The nanobody covers a surface of a Cyanophyceae restriction endonuclease where loops bearing hydrophobic side chains meet helices and short stretches of strand. All structures and binding effects here are model predictions, and experiments might show something different.

Target sequence: MSYRHNLTQLLEEINLQKPSIKIPTFVTHDLVDTYQICRLIDDFIFEYFQENRKTDTDIADNRDQKIDDALDEFQSKVVEKILKEKQDFKNISLKKKKGFKNIFEFAQCENLYLSNKYVNLISESLGHTLEEIASISSQVFVPEKILNFKIKGVDLVVFNQGIIKYTQLKTKKDTLTGSQSDRSINELKIHPNSVFAAALDMGNSWTISKTKAKENNIELLAGQAFWSMLDLDYETILNKLKMTVRKIEKKLYQV

Starting nanobody: QLQLVETGGGLVKPGGSLRLSCVVSGFPFLQLALAWVRQAPGKELEWVSSIYGFDGVAYYEDSVKGRFTISTDNAKNTLYLQMSSLKPEDTAVYYCARAPGGALRRDFDHWGQGTQVTVSS

Predicted structure:
Amino acid sequence: MSYRHNLTQLLEEINLQKPSIKIPTFVTHDLVDTYQICRLIDDFIFEYFQENRKTDTDIADNRDQKIDDALDEFQSKVVEKILKEKQDFKNISLKKKKGFKNIFEFAQCENLYLSNKYVNLISESLGHTLEEIASISSQVFVPEKILNFKIKGVDLVVFNQGIIKYTQLKTKKDTLTGSQSDRSINELKIHPNSVFAAALDMGNSWTISKTKAKENNIELLAGQAFWSMLDLDYETILNKLKMTVRKIEKKLYQV
Amino acid sequence: QLQLVETGGGLVKPGGSLRLSCVVSGFPFLQLALAWVRQAPGKELEWVSSIYGFDGVAYYEDSVKGRFTISTDNAKNTLYLQMSSLKPEDTAVYYCARAPGGALRRDFDHWGQGTQVTVSS
Repeated sequence: MSYRHNLTQLLEEINLQKPSIKIPTFVTHDLVDTYQICRLIDDFIFEYFQENRKTDTDIADNRDQKIDDALDEFQSKVVEKILKEKQDFKNISLKKKKGFKNIFEFAQCENLYLSNKYVNLISESLGHTLEEIASISSQVFVPEKILNFKIKGVDLVVFNQGIIKYTQLKTKKDTLTGSQSDRSINELKIHPNSVFAAALDMGNSWTISKTKAKENNIELLAGQAFWSMLDLDYETILNKLKMTVRKIEKKLYQV
Repeated sequence: QLQLVETGGGLVKPGGSLRLSCVVSGFPFLQLALAWVRQAPGKELEWVSSIYGFDGVAYYEDSVKGRFTISTDNAKNTLYLQMSSLKPEDTAVYYCARAPGGALRRDFDHWGQGTQVTVSS
């Protein structure tokens, strides 16, 4: 299958063939380009998994280290940003007299100001870190890393049960509003098999309609169900994340 | 394991019709891009038509456009080729094949056993 590993040839075929891909009526105008590109790369992604899985048998030994490295980077980036926020707060306390961003800054309430920042920075960084951990799996294809372009509504493509599954990943089950849920269904229904996933089995019930998801061949997977699809252990990831967040808390309140 | 089994071939007079069937097992049918490919006596394989099971979008070789119709019954995991206005030059063994991505008309990687279609007076 030698031609299938030729990314340059694939990109040339995408450019030449995309206009000739017919558009089903269920594909909304804003998703036409995405649909055309994906139908042209379906088998390239499938063949990537055939080749990549053969090579990954030798590197499976260091999965736990790669998870630890991703969490260490998460911790380091959060701590670095908090130390910068502490320095910025000191500068505000010494210099700034107007144009304050919020009441905690104006009132010079360091603990409340920083605690507000801690939660926001951890939440912002957590989603990216969970995607990085998922990408450790040989069952994951990351379009931006491998193809150098994004696929709208798709964070990952997962190989599971012998098929490729276009996947949108959120931190928890109730991340989306109602209108965002309809958008996610529209983005995922254009593929033969799709997953809407919550990396953590947390939050309230799914915001996305279970009925609409089923009607459109979209699997709803959370926590263990999602991570086991990747041959990664959810409880191990969750316990390591717990310890990392506790380390961040200790460092941030040690002053 | 992916398996493709063709039926429906036979002898037909010019101008006649046949419907070929291909029953698919061992893989999720909706994810398959499937093709009909034929080989006339003494000739190379010729792509005839392709369809993606998921969305039903079909493509045809120029010489069969308007005469042949590719379709699927997703509930039965079955691919069809409805052939009409048959000509002697349509005489061939017809294969059901899996059409790899971006190359819907070449580099087929899974094949059925084939079914003979003979168009003769």

Numbering is sequential along each chain, not by an antibody scheme. Initially, the binder's CDR2 lies across target K22, P24, F26 and I190 to P192, while CDR1 meets target I163 and N193. Each candidate is made from, and compared with, the best design so far, called the template.

## Candidate 1: Y52K/F54Y

Y52K/F54Y in CDR2 leaves computed binding about the same, and the template stays. Binder position 52 trades a hydrogen bond to target D42 and packing on P192 for a hydrogen bond to N217. The ring at 54 moves from target F26 and I190 to P192 over to Q161, I163 and N193. The pose differs, so new contacts may offset those lost.

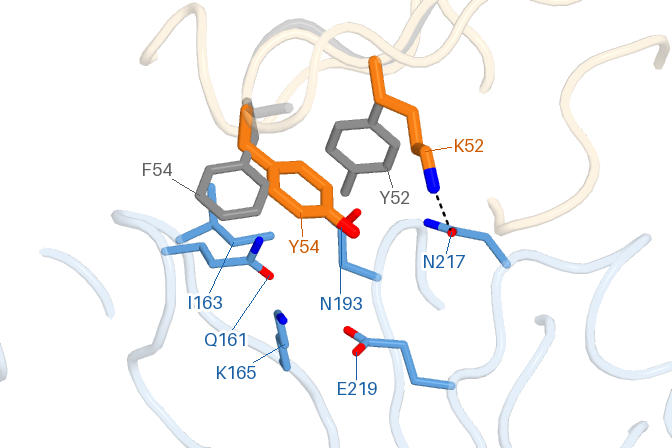
Y52K/F54Y near target I163, N193 and N217, with the old binder overlaid on the new pose, old side chains gray, new ones orange and target residues blue. Each close-up shows one of several predicted models, with close polar atoms joined by dashes; the description keeps to bonds found in a majority of the models.

## Candidate 2: L30N

L30N in CDR1 has a neutral predicted effect and is not kept. The leucine has no stable target contact, and the asparagine only grazes target N217, apparently too little to matter.

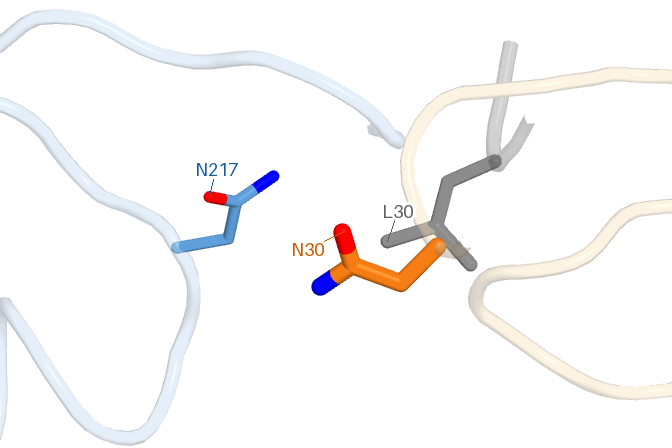
L30N beside target N217.

## Candidate 3: F54G/P100A

F54G/P100A is predicted to impair binding. Glycine removes the ring that rests on target F26 and I190 to P192, whereas binder P100 in CDR3 has no steady partner. Lost aromatic packing is a plausible cause, but the substitutions are not separated and no reliable pose emerges.

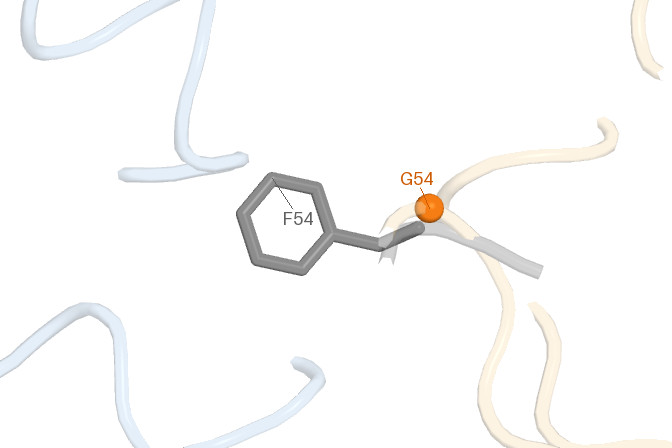
F54G in overlay, with no target residue near enough to draw.

## Candidate 4: Y52L/D55E

Computed binding goes down with Y52L/D55E. In the template, binder Y52 and D55 form hydrogen bonds to target D42 and Y35, respectively. Leucine lacks the hydroxyl and glutamate places its carboxylate farther out, so either could disturb CDR2, although the new pose is too uncertain to tell.

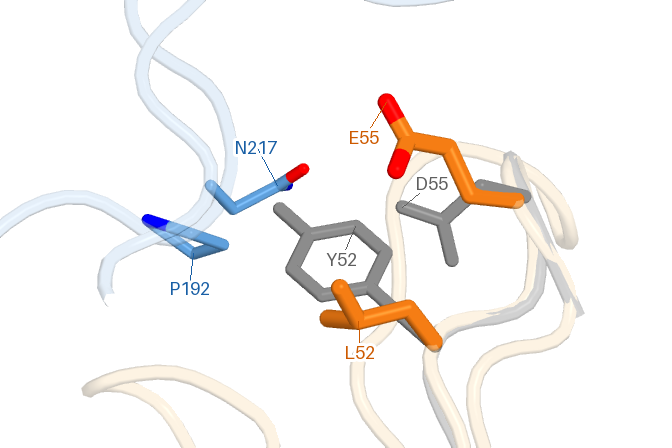
Y52L/D55E in overlay, with target P192 and N217.

## Candidate 5: P100R

P100R is predicted to improve binding and enters the template. Where proline has no lasting contact, arginine reaches from CDR3 to lie against target D43. A long, positive side chain probably suits this helix, which carries both D43 and E47.

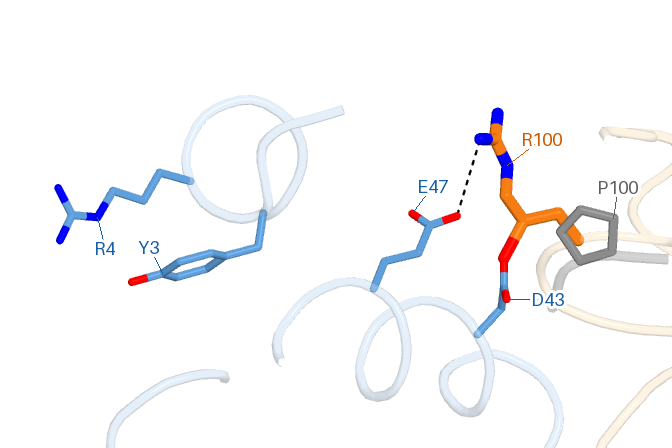
P100R with target Y3, R4, D43 and E47.

## Candidate 6: L30N

On the new template, L30N leaves computed binding essentially unchanged and is set aside. The asparagine forms a hydrogen bond to target N217, replacing leucine's glancing contact with P192, and binder R105 gains a salt bridge to target E47. These contacts do not explain the lack of gain.

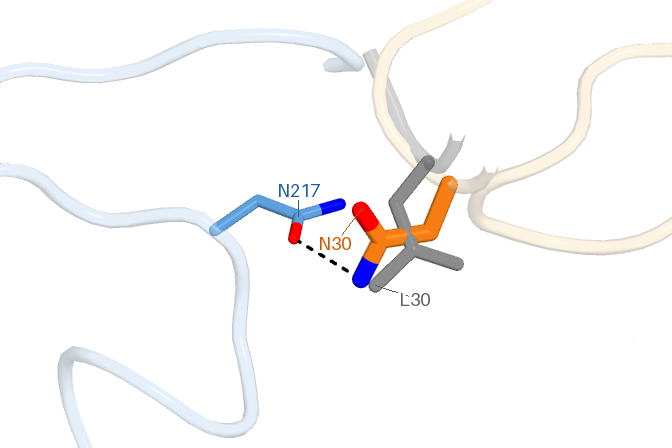
L30N in overlay, with target N217.

## Candidate 7: Q31V/F54V

The calculation strongly disfavors Q31V/F54V. In the template, binder Q31 lies against target I163 and bonds to the I164 backbone, while binder F54 covers target R39 and I190 to P192. Valine offers neither an amide nor a broad ring, which may explain why the binder cannot be placed reliably.

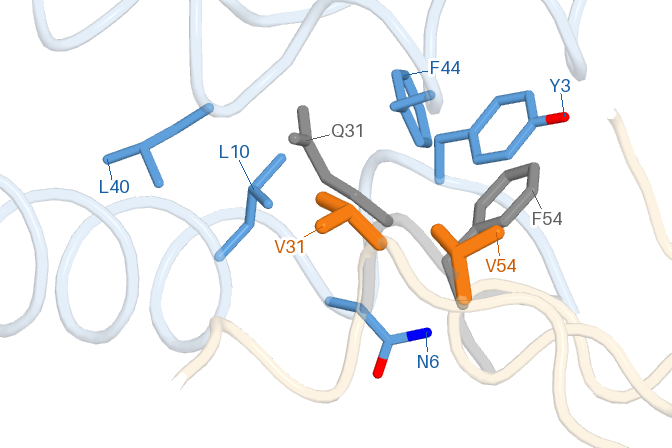
Q31V/F54V in overlay, with target L10, L40 and F44.

## Candidate 8: V57E/R98E

The predicted effect of V57E/R98E is strongly negative. Binder V57 normally sits against target K22 and P24, and binder R98 forms a salt bridge with target D43. The new pose is uncertain, but charging a packing site and facing an aspartate with glutamate could both be costly.

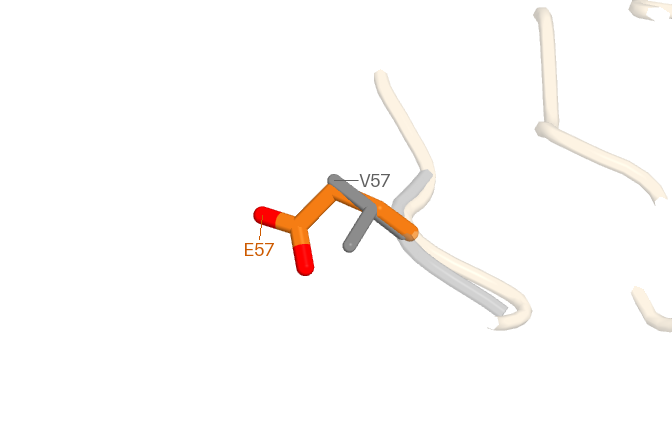
V57E in overlay, with no target residue within drawing distance.

## Candidate 9: Y59V/L104Q

With Y59V/L104Q, computed binding goes down sharply. Binder Y59 rests on target K22 and bonds to its backbone, while binder L104 meets target S20 and I21. No dependable pose results, possibly because a shorter residue in CDR2 and a more polar one in CDR3 loosen the same target segment.

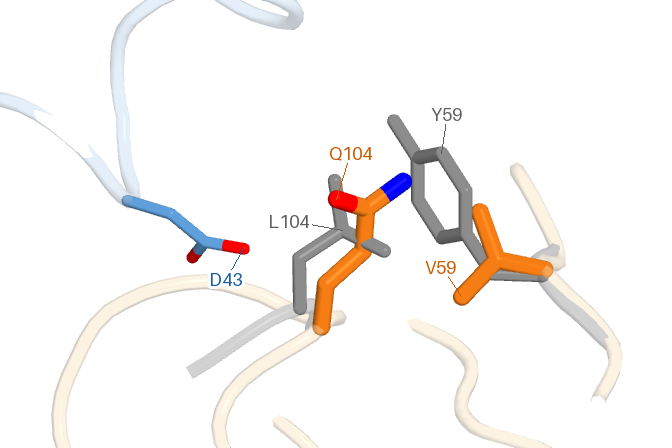
Y59V/L104Q in overlay, with target D43.

## Candidate 10: P28T/Q31R

P28T/Q31R in CDR1 is disfavored by the calculation. Both positions lose their packing on target I163, and the hydrogen bond to the I164 backbone disappears. The arginine instead bonds to target N217 and pairs with E219, but it also approaches the like-charged K165. The new polar contacts apparently fail to compensate.

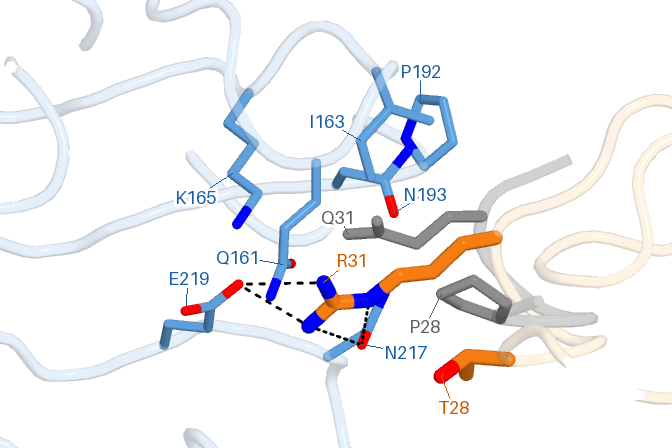
P28T/Q31R in overlay, with target I163, K165, N217 and E219.

## Candidate 11: R105P/D109S

R105P/D109S in CDR3 has a positive predicted effect, and both substitutions are carried forward. Binder R105 only brushes target L10 and E13, while binder D109 sits near the similarly charged target E47. Neither replacement holds a target contact, but binder R106 gains a salt bridge to target E13. Relief of repulsion and a loop reshaped by proline may both contribute.

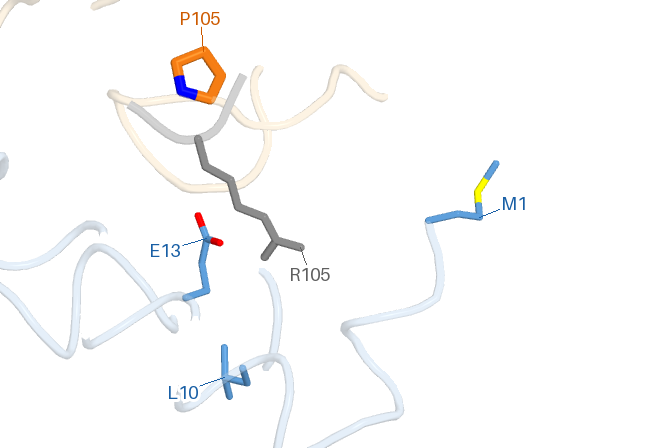
R105P with target M1, L10 and E13.

## Candidate 12: G101R/G102R

G101R/G102R is predicted to impair binding severely. Binder position 101 exchanges a backbone hydrogen bond to target D43 for a salt bridge with E13, and binder R106 loses its own bridge to that residue. Position 102, previously in slight contact, now bonds to target Y35 and leans on R39. Three nearby arginines may compete for acidic partners or crowd CDR3.

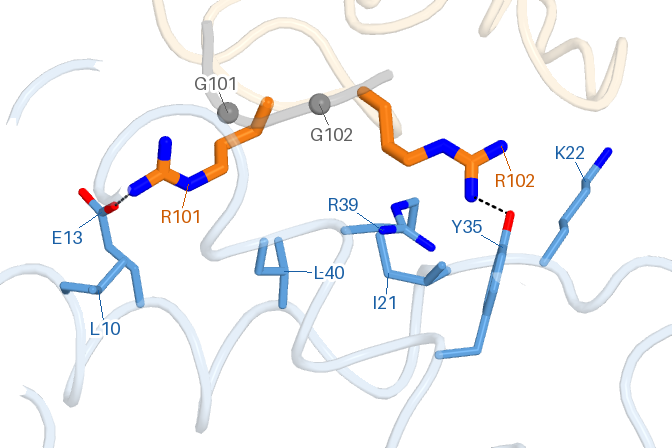
G101R/G102R with target E13, Y35 and R39.

## Candidate 13: L30N/G101F

Computed binding goes up with L30N/G101F, which becomes the template. Binder N30 replaces a marginal contact with hydrogen bonds to target N193 and the P192 backbone. Binder F101 gives up glycine's bond to target D43 and settles against the hydrophobic L10. L30N alone is neutral on earlier templates, but its contacts differ here, so neither substitution can take sole credit.

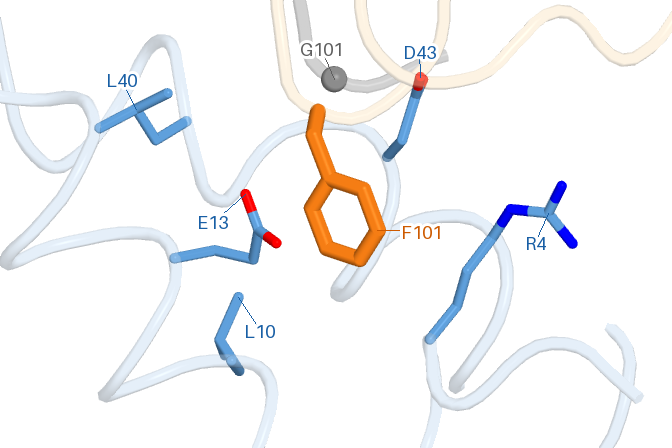
G101F with target L10, L40 and D43.

## Candidate 14: R106N

The predicted effect of R106N is negative. The salt bridge from CDR3 to target E13 is lost, and the shorter, uncharged asparagine finds no steady partner. This single substitution suggests that the charge pair helps hold the loop.

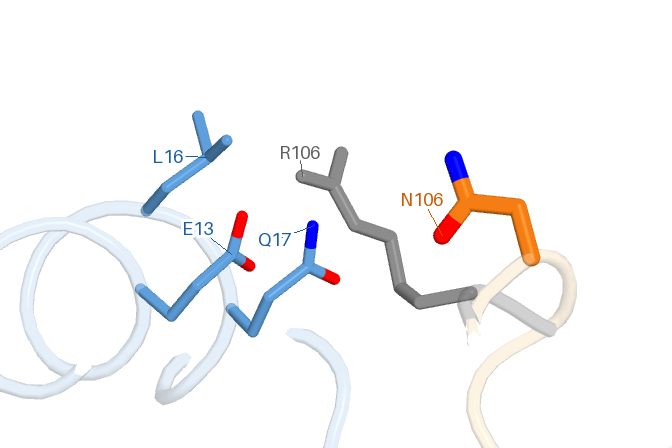
R106N with target E13, L16 and Q17.

## Candidate 15: R100H/R106N

R100H/R106N is heavily disfavored by the calculation. In this template, binder R100 and R106 pair with target E47 and E13, respectively. Histidine is shorter than arginine and mostly neutral, so both attractions are probably lost, though there is no trustworthy pose to confirm it.

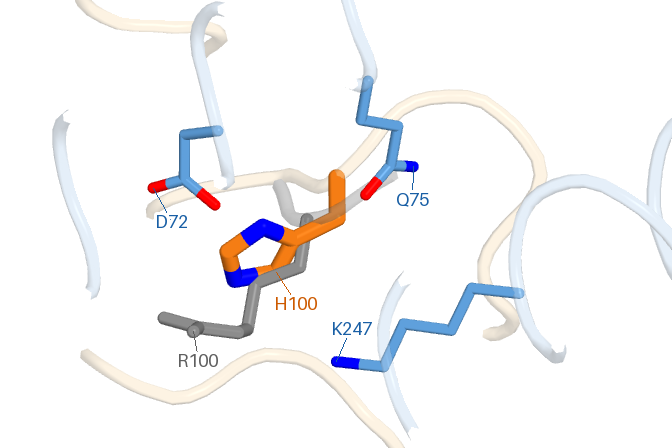
R100H in overlay, with target D72, Q75 and K247.

## Candidate 16: Q31R/Y59T

Q31R/Y59T sends computed binding far down. Binder Q31 and Y59 bond to the target backbone at I164 and K22, on opposite sides of the site. The new placement is unresolved, but arginine may be too long for the first bond and threonine too short for the second.

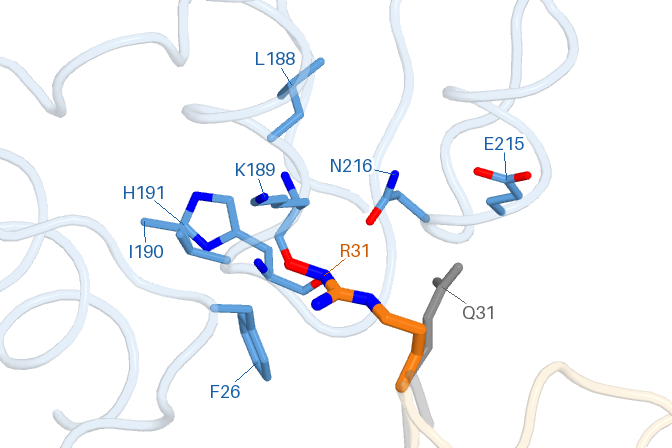
Q31R in overlay, with target F26, K189, I190 and H191.

## Candidate 17: Q31S

Q31S has a large negative predicted effect. Glutamine fits against target I163 and P192 and bonds to the I164 backbone, whereas serine merely skims P192 and N193. Polarity alone seems insufficient here without glutamine's reach and shape.

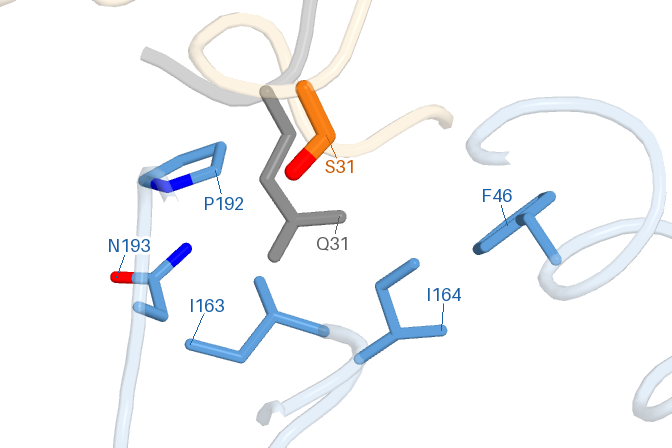
Q31S with target I163, I164, P192 and N193.

## Final design and target preferences

The best design is candidate 13, which carries L30N/P100R/G101F/R105P/D109S. It is predicted to bind far better than the start, and its interface is modelled with confidence.

Final sequence: QLQLVETGGGLVKPGGSLRLSCVVSGFPFNQLALAWVRQAPGKELEWVSSIYGFDGVAYYEDSVKGRFTISTDNAKNTLYLQMSSLKPEDTAVYYCARARFGALPRDFSHWGQGTQVTVSS

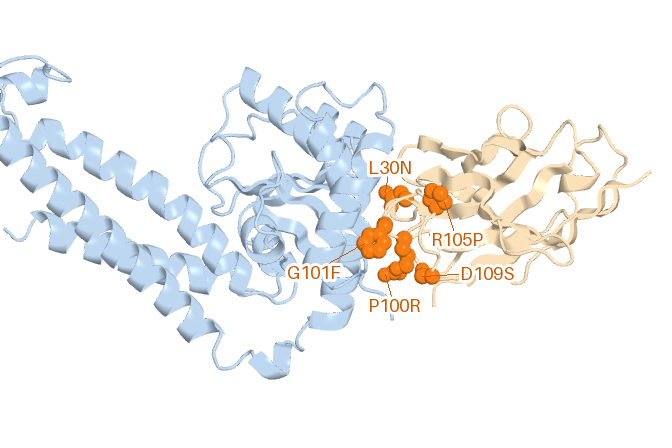
The final complex, with the target pale blue, the binder pale orange and side chains that differ from the start as orange spheres.

The predictions favor a CDR3 that meets the target's acidic helices with well-placed arginines: binder R98, R100 and R106 pair with target D43, E47 and E13, respectively. Nonpolar side chains accompany them, with binder F101 on target L10 and binder L104 on target Q17 and S20. In CDR1, they favor glutamine at 31, reaching the target I164 backbone. In CDR2, the favored designs keep an aromatic F54 against the target's F26 and P192 loops, with binder D55 and Y59 bonding to target Y35 and K22, although this evidence comes from paired substitutions.

The calculations argue against shortening binder position 31 or removing the charge at 106. Less directly, they disfavor small residues at 54 and 59, acidic side chains facing target D43 or E47, and the added arginine pair at binder positions 101 and 102.